Side-chain replacements in a minibinder against the copper chaperone NosL

A tryptophan near the N terminus is the most distinctive residue of this site on NosL, a copper chaperone from Campylobacterota. It sits on a hydrophobic helix, and the site also takes in a loop bearing cysteine, histidine and methionine. All structures and outcomes here are model predictions, not experimental results.

Target sequence: MRWIVVFLLSLILTGCSDKSGNSPIKSEGGKPVTFEIGKVFCPQCHMDLKSLKDSVELIEGKDVTLFDDIGCTVLWMKKKGIDPNSVKIWVFSRDTKHWIDAKKAFYSLTDATPMGYGFGAYENGKKGMISFDEMRMNMLRGLTLKDPRIRKKLLGY

Starting 85-residue minibinder: SPEEEALKRLILELLKDPNFRMRFKRLIYKLLRAADAAERGEPVEDPSAFAFFYRNGMSPDEIQEFINFMRSAALDPRIQAYLDQ

The predicted pose of the binder on its target:
Amino acid sequence: MRWIVVFLLSLILTGCSDKSGNSPIKSEGGKPVTFEIGKVFCPQCHMDLKSLKDSVELIEGKDVTLFDDIGCTVLWMKKKGIDPNSVKIWVFSRDTKHWIDAKKAFYSLTDATPMGYGFGAYENGKKGMISFDEMRMNMLRGLTLKDPRIRKKLLGY
Amino acid sequence: SPEEEALKRLILELLKDPNFRMRFKRLIYKLLRAADAAERGEPVEDPSAFAFFYRNGMSPDEIQEFINFMRSAALDPRIQAYLDQ
């Protein structure tokens, strides 16, 4: 298993700068903000946002936190002890290509999302979609496409 | 395998450090997203995910073994608990 040696070397050699944190981002009036693609990072998964698709903006007062997947937003709020009812959450809709209220969006179970959880956000509901609260509970219980049993049940593979 | 379990235990110990946890999360998610896209014949959004391993002389079979290990690690409940932090 020579890849173990290369992997261990990668851990030693990655003493490079880890400046994945964003400059402070502010919102006025709870509105979604514009950000530069490829220059901002999700604080949960530490990946850069490569498009508006599936992006999320969590607004606490004026402070904006950006995510590449609504599943990351759920985990972040749990980690930080944030009550979803105390914040504004915008998600970029897959059907209408708008920032919509994430708490009123409809969520698919089987979309190819950046983190692989499967929860694509839609402005217009369809049969089989779930609410934000249902999506959040599924996320916290690990009932996502990341679970092989869930994936096989929903996708057949 | 005993070797893979030993490596998972090392990873678990290192994941206690928030800086290592951040770097490991970025590595595993970037790698597995690229691997999934490549296996489906889809555009690889960040091909640099494999570049380090190719430059260090890893064969396609060795890279696939590494990917398989990292998929197994991502499904390990002990590791998942840290990845969700």

Each mutant carries one replacement in the binder and is compared with the template, meaning the best design so far.

L27R changes a helix 2 leucine that rests against the target's Phe7. The mutant outperforms the starting design in silico by a wide margin and becomes the template. Arg27 still touches Phe7, while binder helix 1 shifts its contacts from the target's Trp3 and Phe7 toward Met1 and Leu8. Arginine's long stem may preserve the packing while its charged tip favors this arrangement.

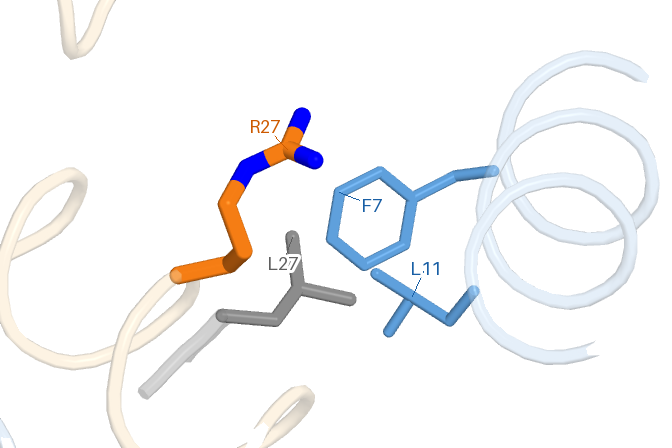
L27R beside the target's Phe7 and Leu11, with the old side chain gray, the new one orange and target residues blue. Only one of the repeated predictions is pictured each time, with dashes for its possible hydrogen bonds; the text counts only contacts that most of the models share.

L75E puts an acid in helix 4, where leucine touches the target's Pro148. Computed binding goes down. Glu75 keeps that contact and forms a salt bridge with the target's Arg151, but binder helix 2 loses contacts with the target's Phe7, Gly15 and Met47. Those losses may outweigh the new ion pair.

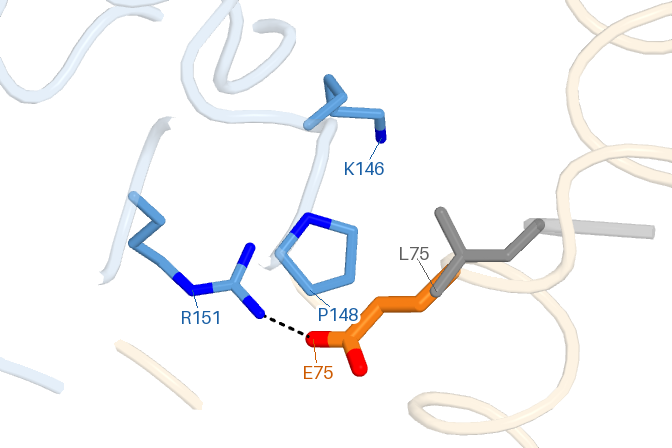
L75E with the target's Lys146, Pro148 and Arg151.

F24P replaces a helix 2 ring lying against the target's Leu8 and Leu11. This mutant underperforms badly in silico, and no reliable bound arrangement emerges. Proline removes a broad hydrophobic surface and, lacking a backbone amide hydrogen, probably disrupts the helix too.

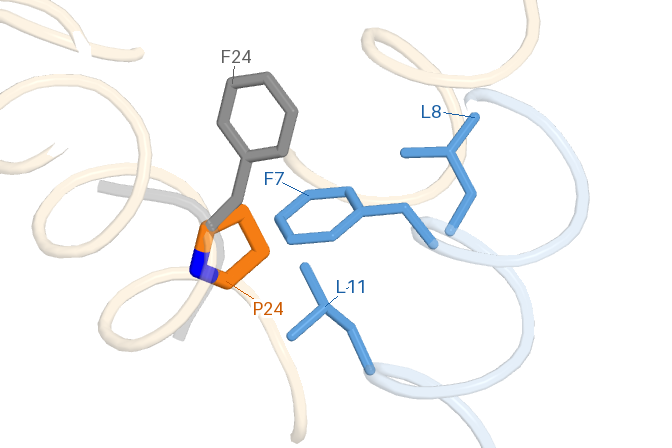
F24P laid onto the template's pose, with the target's Phe7, Leu8 and Leu11.

I28L moves the branch point of a helix 2 side chain that contacts the target's Phe7. Computed binding falls. Leu28 has no lasting target contact, suggesting that isoleucine's shape is better suited to reaching the ring.

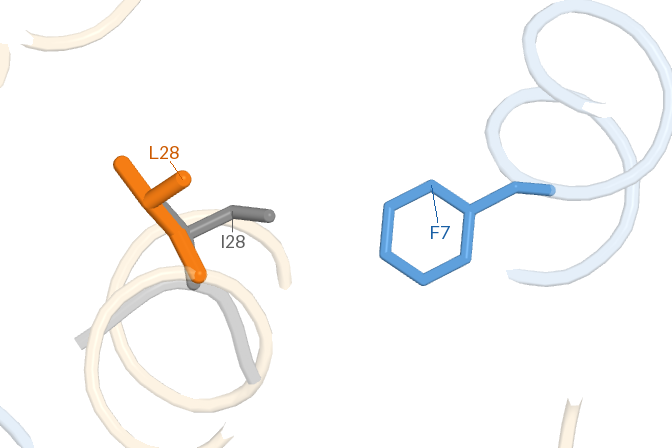
I28L beside the target's Phe7.

R71K exchanges basic residues at a helix 4 position without a consistent target contact. The mutant underperforms in silico. Lys71 makes no such contact either, so the interface offers no explanation.

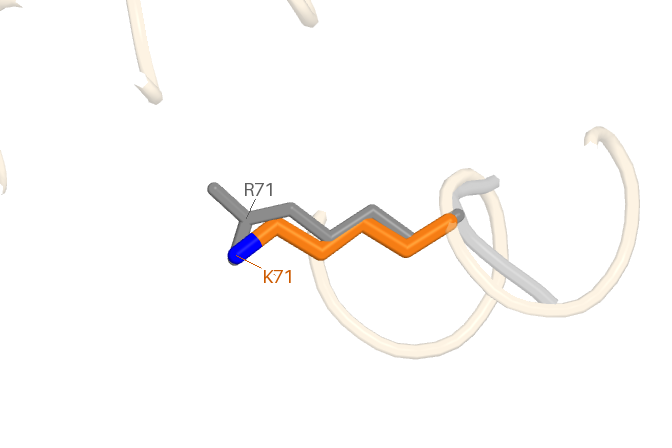
R71K, with no target residue close enough to draw.

D84S alters a helix 5 aspartate whose backbone hydrogen-bonds to the target's Gln44. Computed binding drops sharply. That bond survives, but the binder's Arg23 loses its hydrogen bond to the target's Gly15 backbone, and the binder's Ile28 leaves Phe7 on the target helix. Aspartate may help seat the binder as a whole.

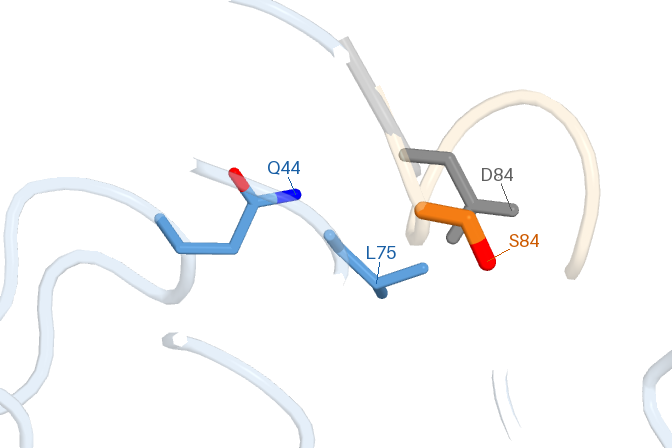
D84S with the target's Gln44 and Leu75.

R33V shortens a helix 2 residue that leans on the target's Pro114. The result is a large fall in computed binding. Val33 touches both Pro114 and Met115, and the binder gains contacts with the target's Arg151 and Tyr157. However, the binder's Tyr29 loses the target's Met47, and its Lys30 loses a salt bridge to the target's Asp48. Valine, a poor helix former, may shift helix 2 away from that loop.

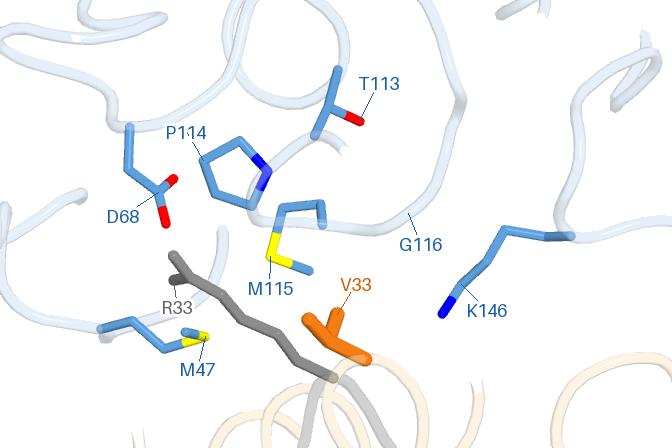
R33V among target residues including Met47, Asp68, Pro114 and Met115.

F66L removes a helix 4 ring that meets the target's Trp3, Ile4 and Phe7. In silico, the mutant underperforms heavily. Leu66 keeps Ile4 and Phe7 but misses Trp3, and binder helix 1 loses contacts with the target's Leu8. Despite gains elsewhere, including a salt bridge to the target's Asp68, leucine seems too small to span this patch.

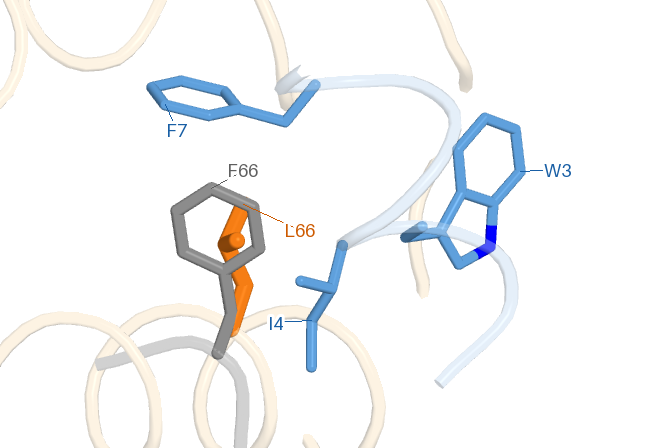
F66L with the target's Trp3, Ile4 and Phe7.

Y82L replaces a helix 5 tyrosine that has no persistent contact with the target. Computed binding goes up, and this mutant becomes the template, with L27R retained. Leu82 also stays off the target. An effect on the binder's own packing is possible, but the contacts do not explain the gain.

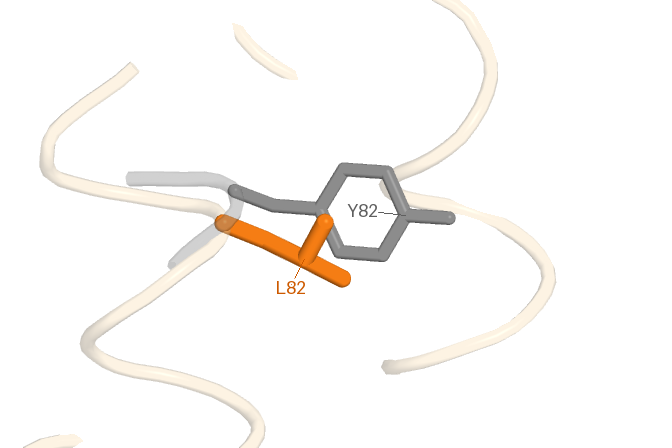
Y82L, with no target residue close enough to draw.

R27E reverses the charge of the helix 2 residue against the target's Phe7. Computed binding goes down steeply. Glu27 still touches the ring, although the binder's neighboring Ile28 no longer does. Leucine, arginine and glutamate all reach Phe7, so arginine's advantage probably lies in its positive charge or its length.

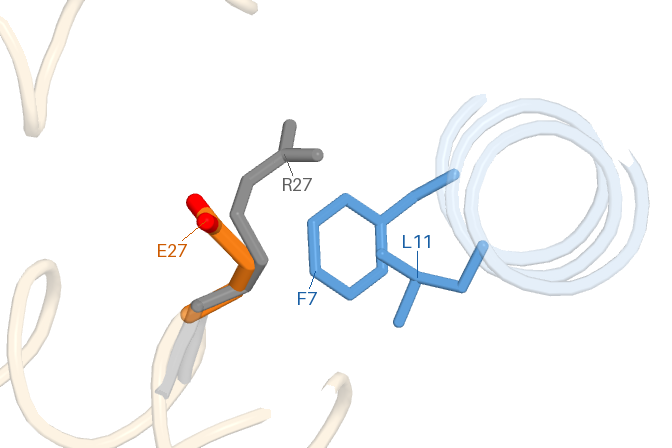
R27E with the target's Phe7 and Leu11.

E4I places a hydrophobic residue early in helix 1, where glutamate touches the target's Met1. The mutant underperforms the template in silico. Ile4 of the binder keeps the same contact, so the cost may come from losing a polar, helix-friendly side chain.

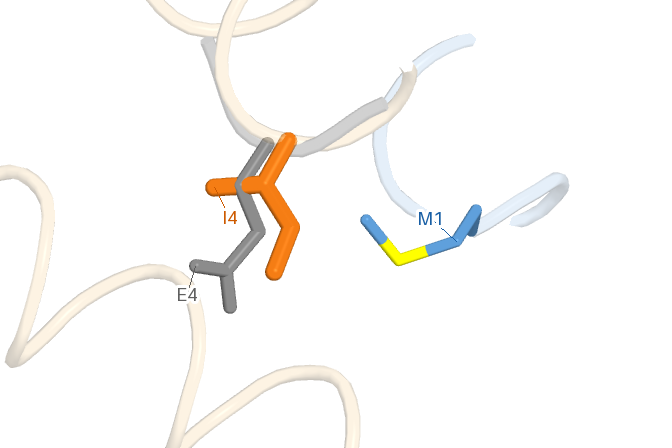
E4I beside the target's Met1.

M58L changes a loop methionine lying against the target's Trp3. Computed binding declines, even though Leu58 still meets the indole. Methionine's flexible, unbranched chain may fit the ring more closely.

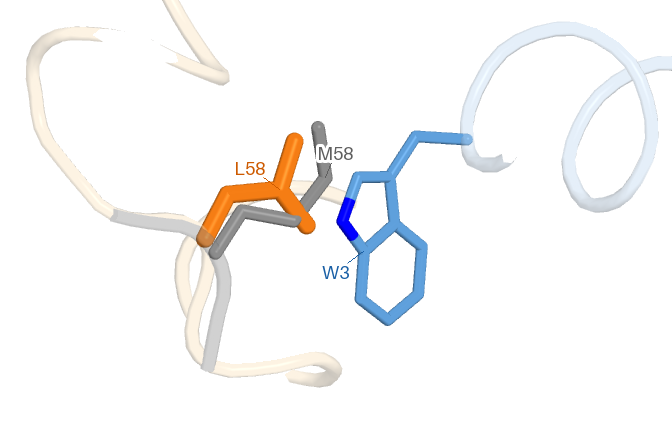
M58L beside the target's Trp3.

E4K flips the charge of the helix 1 glutamate next to the target's Met1. Computed binding is essentially unchanged, and the template keeps Glu4. Lys4 maintains the contact, while the binder's Arg23 stops packing against the target's Asp18. Taken with E4I, this suggests that a long polar side chain matters here more than the sign of its charge.

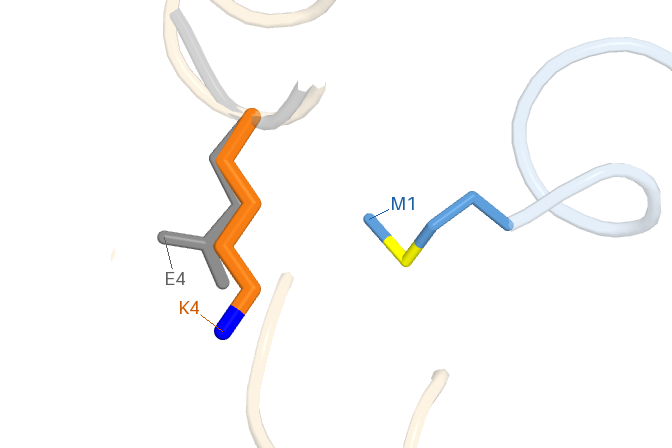
E4K beside the target's Met1.

E45M replaces a loop glutamate that only grazes the target's Lys50. The mutant underperforms by a wide margin in silico. Met45 finds no stable partner on the target. The binder's Arg33 gains the target's Met47, but its Asp84 loses the target's Gln44 and Leu75. Attraction between the acid and Lys50 may help orient the binder even without close packing.

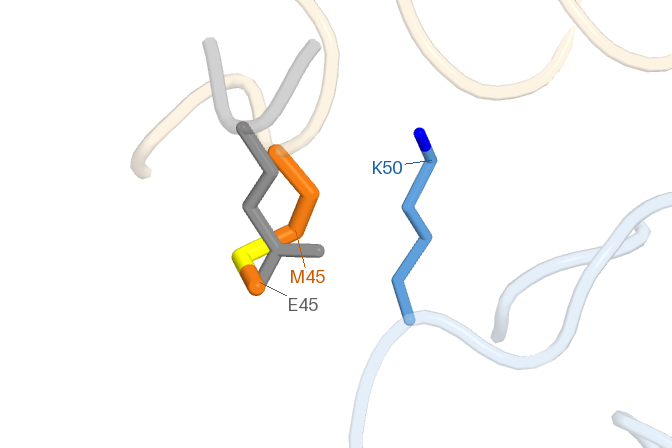
E45M near the target's Lys50.

Q85M changes the binder's C-terminal residue, whose backbone hydrogen-bonds to the target's Lys79. Computed binding falls a long way. Met85 loses that bond and merely brushes the target's Leu75 and Tyr117. The binder's Asp84 leaves Leu75 and gains bonds to Gln44 and Lys79 on the target, a rearrangement that apparently fails to compensate.

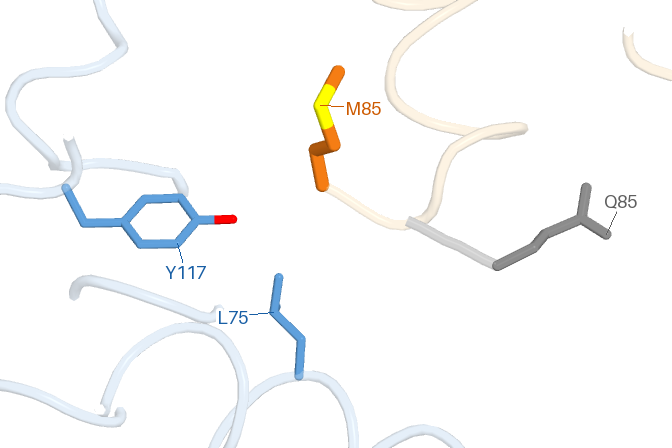
Q85M with the target's Leu75 and Tyr117, the old binder laid onto the new pose.

F24W enlarges the helix 2 ring that sits on the target's Leu8 and Leu11. This mutant strongly underperforms in silico. Trp24 touches both leucines, while packing between the binder's Arg23 and the target's Asp18 is lost. Since proline also fares poorly, the position seems to need a helix-compatible residue of about phenylalanine's size.

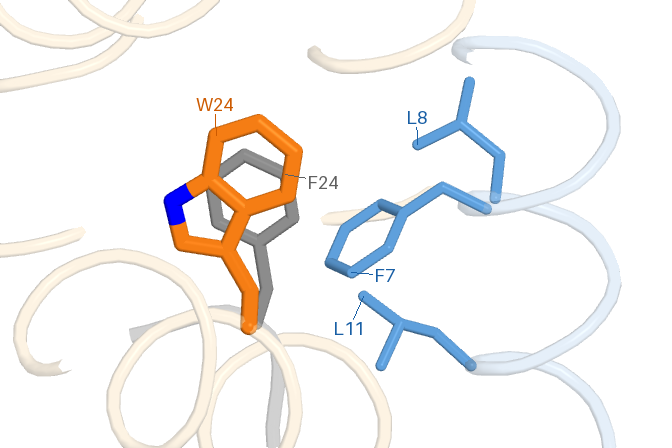
F24W with the target's Phe7, Leu8 and Leu11.

N19E adds a charge at the start of helix 2, where asparagine makes no sustained target contact. The mutant outperforms the template in silico and takes its place. Glu19 has no regular target partner either. An acid can stabilize the N-terminal end of a helix, which is a plausible reason, though the contacts do not show one.

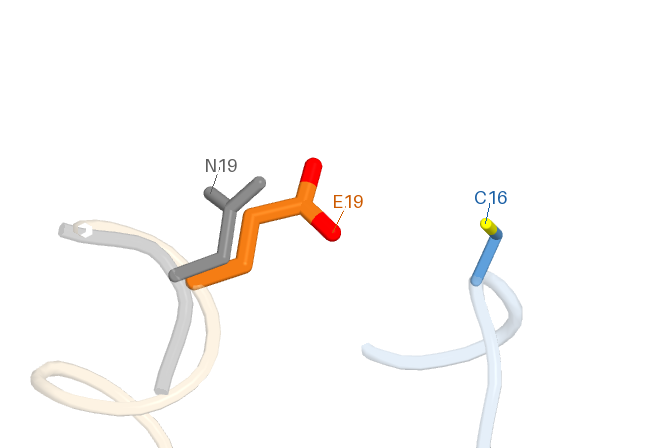
N19E near the target's Cys16.

M58E puts an acid in place of the loop methionine on the target's Trp3. Computed binding goes down. Glu58 still touches Trp3, but the binder's Phe52 loses that ring and its Glu65 lets go of the target's Met1. Together with M58L, this points to a preference for a side chain that is both flexible and nonpolar.

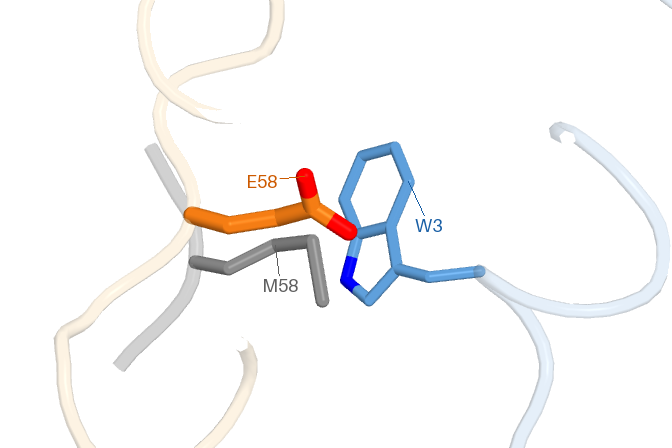
M58E beside the target's Trp3.

The best design overall is N19E/L27R/Y82L, which far outperforms the start in silico and has a confidently predicted interface.

Final sequence: SPEEEALKRLILELLKDPEFRMRFKRRIYKLLRAADAAERGEPVEDPSAFAFFYRNGMSPDEIQEFINFMRSAALDPRIQALLDQ

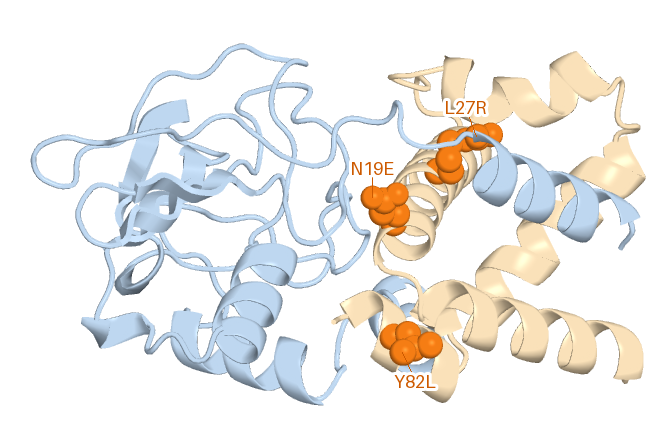
The whole final complex, with the target pale blue, the binder pale orange and the N19E/L27R/Y82L side chains as orange spheres.

For this target, the predictions favor a closely fitted hydrophobic surface around its N-terminal helix. The binder's Phe66 spans the target's Trp3, Ile4 and Phe7, its Phe24 covers Leu8 and Leu11, its Met58 lies on Trp3, and its Ile28 meets Phe7. At binder position 27, arginine is preferred to leucine or glutamate.

The rest of the modelled interface is more polar. The binder's Lys25 and Arg26 hydrogen-bond to the backbone of the target's Gln44 and His46, while its Tyr29 and Arg33 reach the target's Met47 and Pro114, respectively. The predictions favor keeping the binder's Arg33, Glu45, Arg71, Leu75, Asp84 and Gln85, with either charge at position 4, and with Glu19 and Leu82 outside the direct contacts. They argue against proline or a larger ring at 24, a smaller side chain at 66, and an acid at 27, 58 or 75, and against accepting a new salt bridge at the expense of existing packing.